Swapping residues in an antibody Fv against a bacterial DUF2726 domain-containing protein

Target sequence: MSEYDSENLMYALIKDLLKNEAFSKLDVISQQPLNSLICNFHKLSDEEAAYAKNPLTHIDFLIFSTIDKSPMLAIEVDGYAYHNDNIKQSQRDKLKDSVLEKYNIPLIRFSTTGSMEKEKLEKRLMELI

Starting Fv, numbered sequentially along each chain: VH: QVQLQESGPGLVKPSETLSLTCTVSGFSFLGTILHWVRQAPGKGLEWLGVIQVSERPYYNTPFTSRLTISVDTSKNQFSLKLSSVTAADTAVYYCARRYSDKEDHWGQGTLVTVSS VL: EIVLTQSPDFQSVTPKEKVTITCRASQSIGYFLHWYQQKPDQSPKLLIKHADESESGIPSRFSGSGSGTDFTLTINSLEAEDAATYYCQQAVEYPLTFGQGTKLEIK

In silico complex, binder last:
Amino acid sequence: MSEYDSENLMYALIKDLLKNEAFSKLDVISQQPLNSLICNFHKLSDEEAAYAKNPLTHIDFLIFSTIDKSPMLAIEVDGYAYHNDNIKQSQRDKLKDSVLEKYNIPLIRFSTTGSMEKEKLEKRLMELI
Amino acid sequence: QVQLQESGPGLVKPSETLSLTCTVSGFSFLGTILHWVRQAPGKGLEWLGVIQVSERPYYNTPFTSRLTISVDTSKNQFSLKLSSVTAADTAVYYCARRYSDKEDHWGQGTLVTVSS
Amino acid sequence: EIVLTQSPDFQSVTPKEKVTITCRASQSIGYFLHWYQQKPDQSPKLLIKHADESESGIPSRFSGSGSGTDFTLTINSLEAEDAATYYCQQAVEYPLTFGQGTKLEIK
Repeated sequence: MSEYDSENLMYALIKDLLKNEAFSKLDVISQQPLNSLICNFHKLSDEEAAYAKNPLTHIDFLIFSTIDKSPMLAIEVDGYAYHNDNIKQSQRDKLKDSVLEKYNIPLIRFSTTGSMEKEKLEKRLMELI
Repeated sequence: QVQLQESGPGLVKPSETLSLTCTVSGFSFLGTILHWVRQAPGKGLEWLGVIQVSERPYYNTPFTSRLTISVDTSKNQFSLKLSSVTAADTAVYYCARRYSDKEDHWGQGTLVTVSS
Repeated sequence: EIVLTQSPDFQSVTPKEKVTITCRASQSIGYFLHWYQQKPDQSPKLLIKHADESESGIPSRFSGSGSGTDFTLTINSLEAEDAATYYCQQAVEYPLTFGQGTKLEIK
């Protein structure tokens, strides 16, 4: 399964999950620029700041509140078939995780070999609302 | 499958407005960041600009007065308009979906000729 | 604006030889440099991202190196199908910019 097939499936899964009345005030956006979520960069190391300022750096999916646009949960889908053995991609993933943590944006990662994604995501969202 | 397709008129008269669309499918349109690039015959690649959801487009400096990039989410279309064209604007125009950590996706390109 | 300067502009090459193309940036761009291949009448194709990371499906004879301001694309043992124009591109800040291109032809 290609990286883009996994992302398309995840998007459909998220949209379906958000039909639940418990999540009626949430929505999802794909490919959210990371730098749009950061109001200042002084909390970041030089390496983190360079990574986060890059205009091509994105989060695969962001679930956010429709009330005030606040971020609720970042979702990353790891494309094993294209990038699993890429050490530099793994290092960039760690930078992204660290940036999201420093700005208190919860993160969940799914792999293309994983299962039970809808159940895991629903559980995580229930913990956050 | 991610697919991008440029379309528009192949011939535009000088001083008029060049208008193109890029139709995208195979991914969530609402998060897409789309770039426009052109290439004059026999010349190199020239980045024109980019648009992303809920943000102003960013234009390359020479084009800031003539270029408009927009999006219509109801039609899954991105649009490019270049006003006051001259023969120097004759080129193949590409749309592309480009991210730091993902594969590039480019349209096939569409040739626009500016001629009387 | 970051200017990228490639060398050479044109090279006529014998099959199976090693080819080196350079790209120099007007200011440091870290490792945010990409290499594209464009064959006649085709869209650009990404070969190398982030200076030295091969894109999926790219033959192993293509490799990239460098950081900061000086970058190199290497084709080990050129094949006839590698005749194309090669572009470097920075992706560190807008406006994104391309090098002027290097055209490779087969002798």

All structures and binding outcomes here come from computed models of the complex, and none is measured.

1. Is the heavy-chain S28L variant expected to keep, gain or lose binding? It is predicted to gain binding. The starting design has no reliable placement on the target, whereas L28, in CDR-H1, rests against target Y11 and hydrogen-bonds through its backbone to target N8. A nonpolar side chain beside the aromatic ring plausibly helps anchor the loop. This variant becomes the reference, the best design so far, on which further swaps are made and judged.

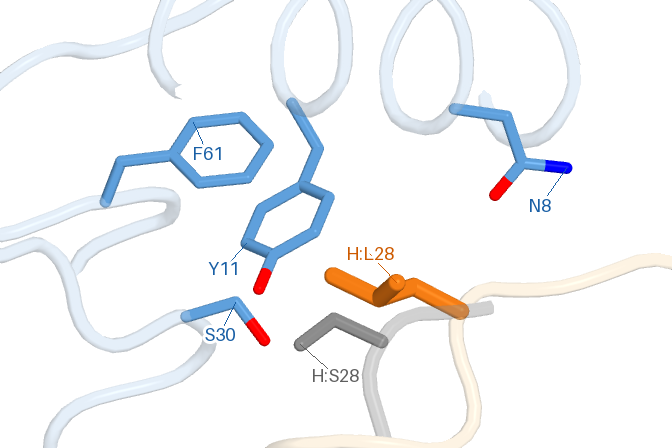
Heavy-chain S28L, with the old side chain in gray, the new one in orange and target N8, Y11, S30 and F61 in blue. Only one of the repeated predictions is pictured each time, with dashes for its possible hydrogen bonds; only those that persist from model to model count as bonds in the text.

2. What is the expected binding outcome of heavy-chain D101E? Predicted binding is greatly diminished. In CDR-H3, D101 forms a salt bridge with target R92, hydrogen-bonds to Y51 and touches Q89. With glutamate, the complex can no longer be modelled with confidence. Since the charge is unchanged, the extra methylene probably spoils the fit. D101 stays.

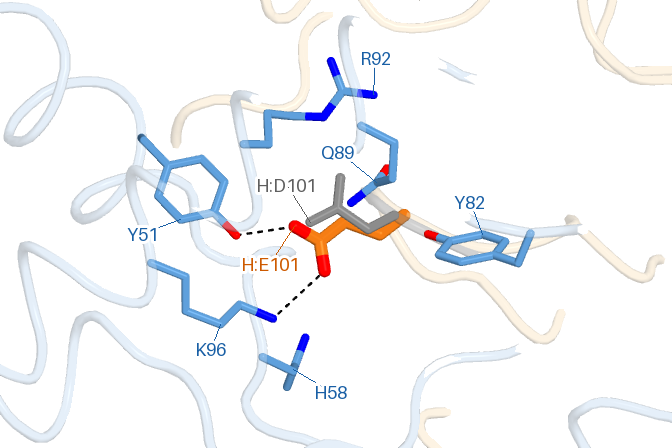
Heavy-chain D101E among target residues including Y51, Q89 and R92.

3. Is the light-chain F32W variant predicted to bind more poorly than the reference? No, it is modelled as a better binder. F32, in CDR-L1, lies against target A50 and N54, while tryptophan keeps N54 and exchanges A50 for Y51. The larger ring may benefit from reaching an aromatic partner. W32 is carried forward.

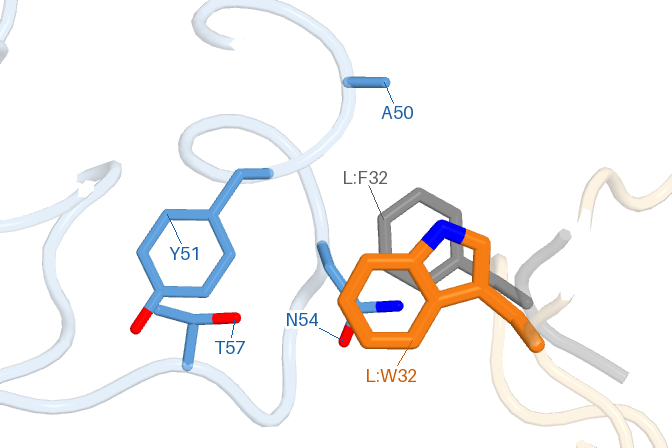
Light-chain F32W beside target A50, Y51, N54 and T57.

4. Should we expect light-chain Y94H to keep, gain or lose binding? It is predicted to lose a great deal. Y94, in CDR-L3, covers target loop residues P55 and L56, and with histidine no dependable binding arrangement emerges. The smaller, more polar ring is probably a poor match for this nonpolar patch. Y94 stays.

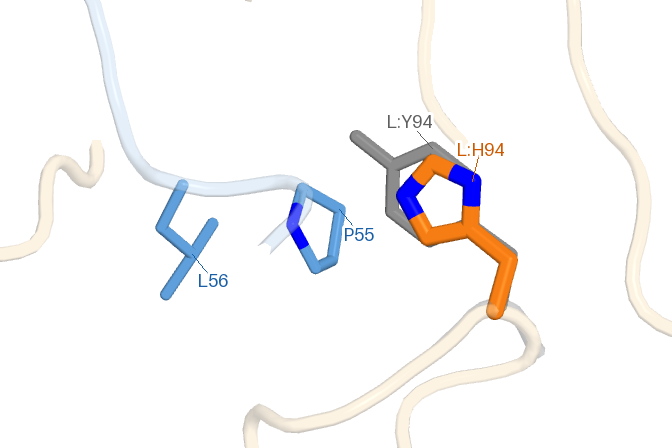
Light-chain Y94H beside target P55 and L56.

5. What is heavy-chain V53P expected to do to binding? Predicted binding improves. Neither residue at this CDR-H2 position touches the target consistently, so direct contact does not explain the gain. Elsewhere in the heavy chain, Q52 gains a hydrogen bond to the backbone of target S30, R97 meets target Y4, and Y99 leaves target H58. Proline may help by restricting the loop's shape. P53 joins the reference.

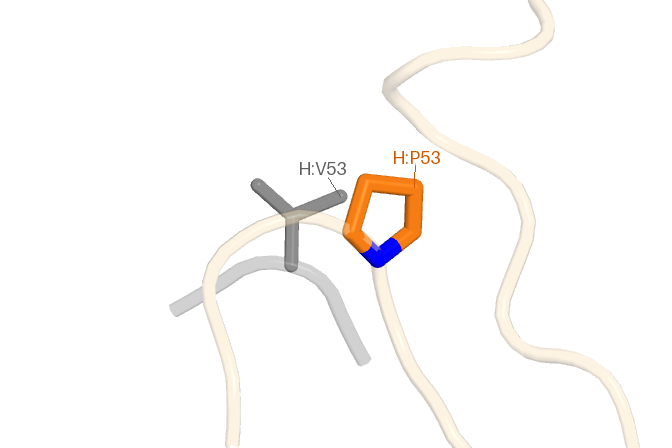
Heavy-chain V53P, with no target residue near enough to draw.

6. Does light-chain E53R make a poorer predicted binder than the reference? Yes, a far poorer one. E53, in CDR-L2, lies along target K88 and forms a salt bridge with R92. Arginine instead meets target Y82 and Q89 and pairs with D93. Light-chain D52 also loses its bridge to target K88, while heavy-chain D101 and E103 approach the like charges of target E76 and E3, respectively. One new ion pair apparently cannot repay the disruption of reversing a charge beside a basic patch. E53 stays.

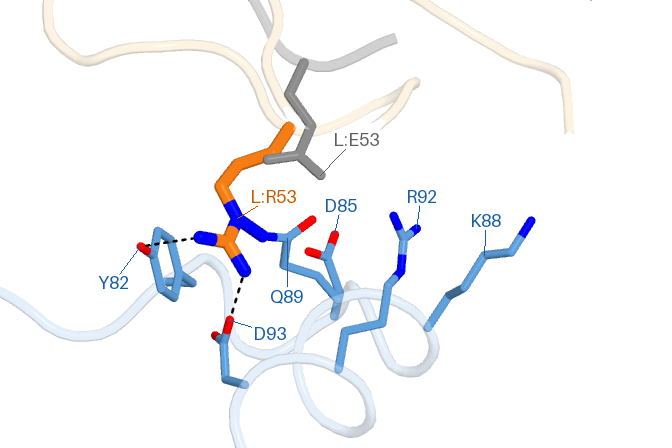
Light-chain E53R among target residues including Y82, K88, Q89, R92 and D93.

7. Is light-chain E53A likely to keep, gain or lose binding? It is expected to lose binding. Alanine gives up the contacts with target K88 and R92 and only grazes N86, and heavy-chain D101 again nears target E76. The loss is smaller than with arginine, suggesting that this position prefers a negative charge to none, and none to a positive one. The reference is unchanged.

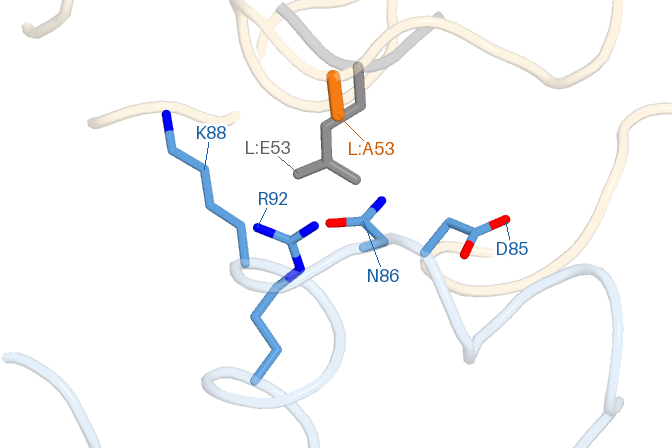
Light-chain E53A beside target D85, N86, K88 and R92.

8. What binding outcome is expected from light-chain W32F? Predicted binding is diminished. Restoring phenylalanine trades target Y51 back for A50 while retaining N54. This mirrors the third variant and supports the value of tryptophan's longer reach, now with heavy-chain P53 present. W32 stays.

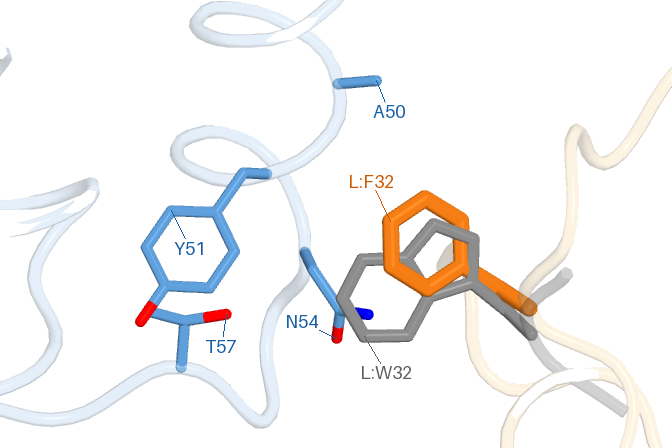
Light-chain W32F beside target A50, Y51, N54 and T57.

9. Is the heavy-chain Q52Y variant modelled as a poorer binder than the reference? Yes, by a wide margin. Q52, in CDR-H2, hydrogen-bonds to the target backbone at S30 and Q31. Tyrosine instead leans on target P33 and bonds to the backbone of P55, while light-chain Y94 loses target L56. The bulky ring seems unable to reproduce glutamine's bonds and may disturb its neighbors. Q52 stays.

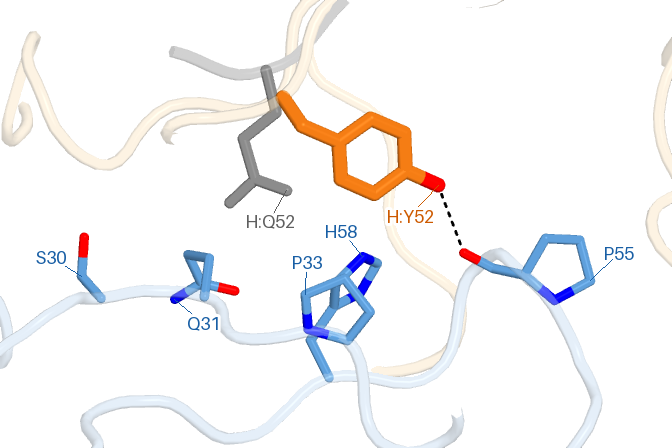
Heavy-chain Q52Y beside target S30, Q31, P33, P55 and H58.

10. Would heavy-chain E103V be expected to keep, gain or lose binding? It is predicted to keep about the same binding. The backbone of E103, in CDR-H3, hydrogen-bonds to target Y4, whereas valine makes no lasting contact. Heavy-chain K102 loses its salt bridge to target D60, but heavy-chain R98 and Y99 gain contacts with target L56 and E7, respectively. These and other shifts may roughly cancel. The swap is not adopted.

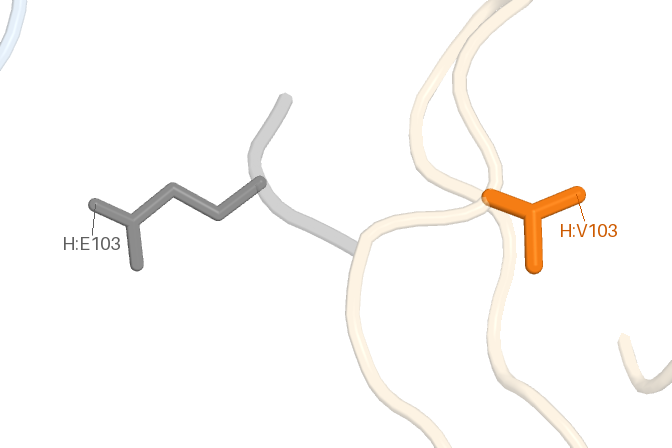
Heavy-chain E103V, with the old binder overlaid on the new pose and no target residue near enough to draw.

11. What is the expected effect of heavy-chain H105F? Predicted binding is essentially unchanged. Both rings, at the end of CDR-H3, sit against target Y4, so either seems able to supply this contact. Added contacts from heavy-chain Y99 to target H58 and from heavy-chain D101 to target Y51 bring no clear benefit. The reference keeps H105.

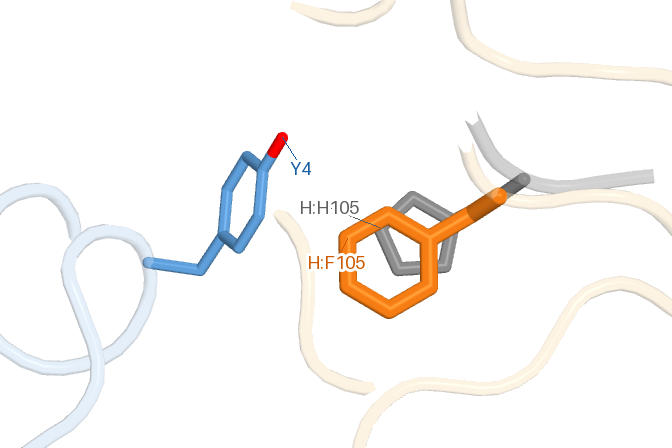
Heavy-chain H105F beside target Y4.

12. Do light-chain D52P and S54G together give a poorer predicted binder than the reference? Yes, a much poorer one. In CDR-L2, the salt bridge from D52 to target K88 dwindles to a glancing touch by proline, and position 54 has no persistent contact either way. Lost charge pairing and altered backbone flexibility are both plausible causes, but the swaps cannot be separated. Neither is kept.

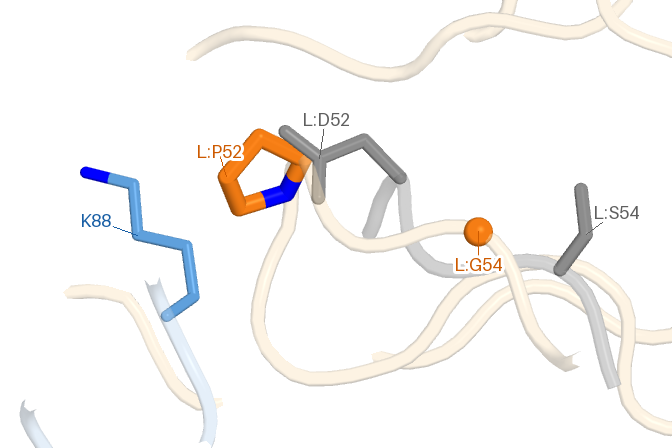
Light-chain D52P and S54G with target K88.

13. Is heavy-chain G31L expected to keep, gain or lose binding? It is predicted to lose heavily. G31, in CDR-H1, only brushes target S30 and Q31. Leucine presses against target E7, Y11, S30 and F61, and its loop neighbors gain contacts too. The added contacts do not explain the loss, though the loop may need glycine's small size or backbone freedom. G31 stays.

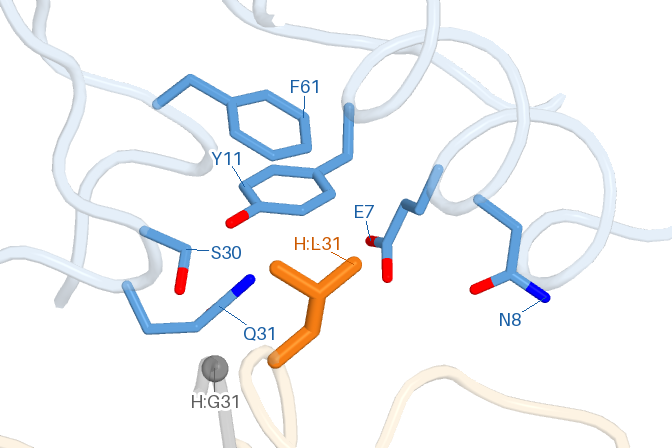
Heavy-chain G31L beside target E7, N8, Y11, S30, Q31 and F61.

14. What is the expected outcome of combining heavy-chain L30I and S100M? Predicted binding is greatly improved. In CDR-H1, L30 only skims target Y11 and S30, while isoleucine settles against Y11. In CDR-H3, methionine gives up serine's side-chain hydrogen bond to target L56, but keeps the backbone bond and packing there and extends to target Y51, N54 and T57. Light-chain W32 also gains contact with target R92. Fuller packing may outweigh the polar links lost, including a salt bridge from heavy-chain R97 to target E7, although neither swap can be credited alone. Both enter the reference.

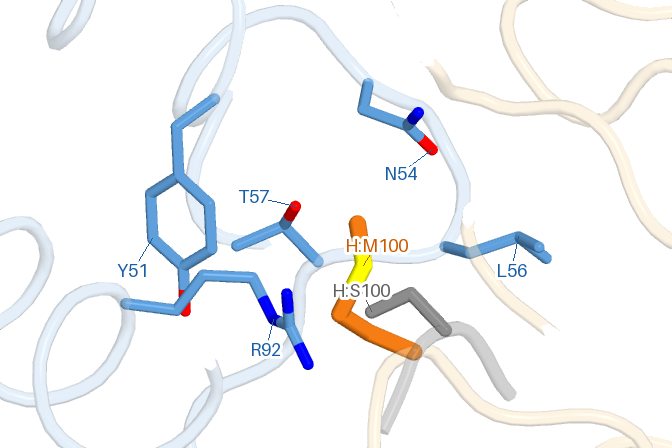
Heavy-chain S100M beside target Y51, N54, L56, T57 and R92.

15. Is a variant with heavy-chain G31L and light-chain S54L predicted to bind more poorly than the reference? Yes, it is modelled as a poorer binder. Heavy-chain L31 replaces glycine's faint contacts with packing against target E7, Y11 and F61, while heavy-chain L28 loses F61, so the two leucines may compete for space. Light-chain position 54, in CDR-L2, still makes no regular contact, and its share of the loss is unclear. Neither swap is kept.

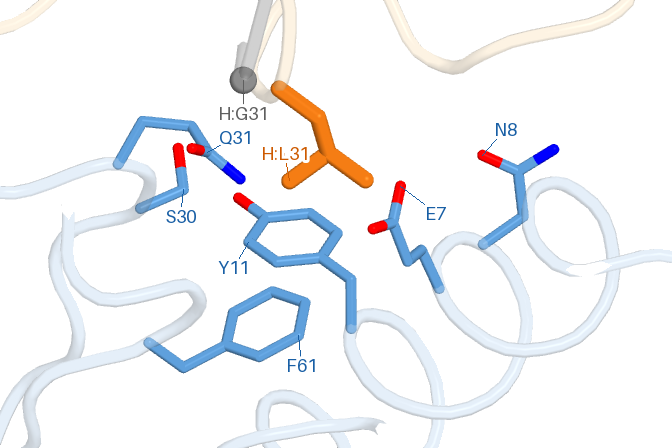
Heavy-chain G31L among target residues including E7, Y11 and F61.

16. Should heavy-chain G31L alone keep, gain or lose binding on this reference? It is expected to lose binding. Leucine again meets target E7, Y11 and F61, and heavy-chain L28 again loses F61. Heavy-chain M100 also loses its backbone bond to target L56. G31L is thus unfavorable without the light-chain swap and on two different references, which suggests that bulk here disturbs the wider fit. G31 stays.

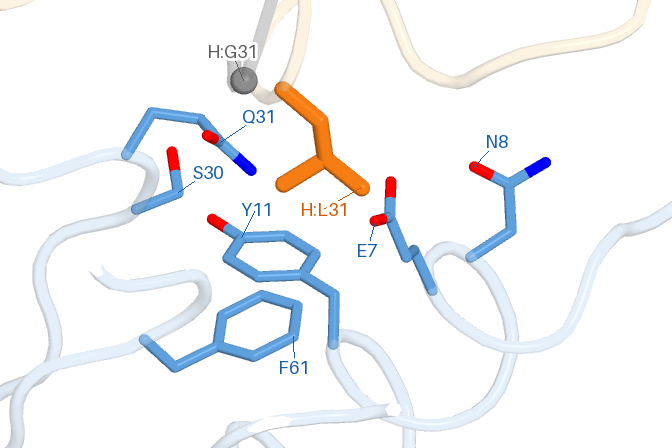
Heavy-chain G31L with target E7, N8, Y11, S30, Q31 and F61.

17. What binding outcome is expected from heavy-chain Q52E? Predicted binding is diminished. In this reference, Q52 hydrogen-bonds to target H58 and the backbone of Q31, whereas glutamate makes only marginal contact with target P33 and P55. Glutamate has a similar size but lacks the amide's hydrogen-bond donor. Taken with the tyrosine variant, this suggests that both shape and bonding pattern matter. Q52 stays.

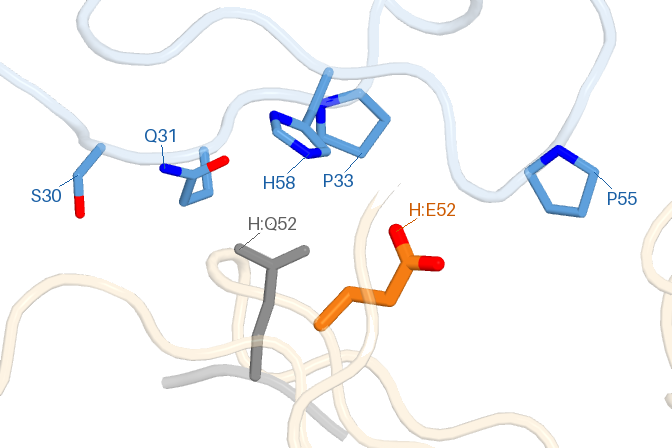
Heavy-chain Q52E beside target S30, Q31, P33, P55 and H58.

The best design overall is variant 14, which carries heavy-chain S28L, L30I, V53P and S100M and light-chain F32W. Its interface is modelled with confidence, and its predicted binding is far better than that of the starting design.

Final sequence: VH: QVQLQESGPGLVKPSETLSLTCTVSGFLFIGTILHWVRQAPGKGLEWLGVIQPSERPYYNTPFTSRLTISVDTSKNQFSLKLSSVTAADTAVYYCARRYMDKEDHWGQGTLVTVSS VL: EIVLTQSPDFQSVTPKEKVTITCRASQSIGYWLHWYQQKPDQSPKLLIKHADESESGIPSRFSGSGSGTDFTLTINSLEAEDAATYYCQQAVEYPLTFGQGTKLEIK

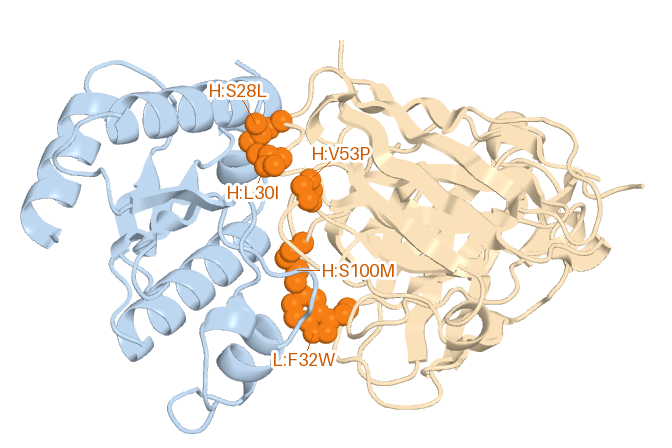
The whole final complex, with the target in pale blue, the binder in pale orange and side chains that differ from the start as orange spheres.

Against this target, the predictions favor nonpolar and aromatic side chains in two regions. Heavy-chain L28 and I30 cover target Y11, with L28 also reaching F61. Heavy-chain M100 and light-chain W32 and Y94 cover the target stretch from Y51 to T57, though I30 and M100 are supported only as a pair. The predictions also favor acids facing target K88 and R92, at light-chain D52 and E53 and heavy-chain D101, where the shorter aspartate is preferred. In the heavy chain, they favor glutamine at 52 for hydrogen bonding, proline at 53 and glycine at 31, while position 105 accepts histidine or phenylalanine against target Y4.

They disfavor removing or reversing the charge at light-chain 53, smaller rings at light-chain 32 and 94, and light-chain D52P combined with S54G. They also disfavor tyrosine or glutamate at heavy-chain 52, and leucine at heavy-chain 31 despite the contacts it adds.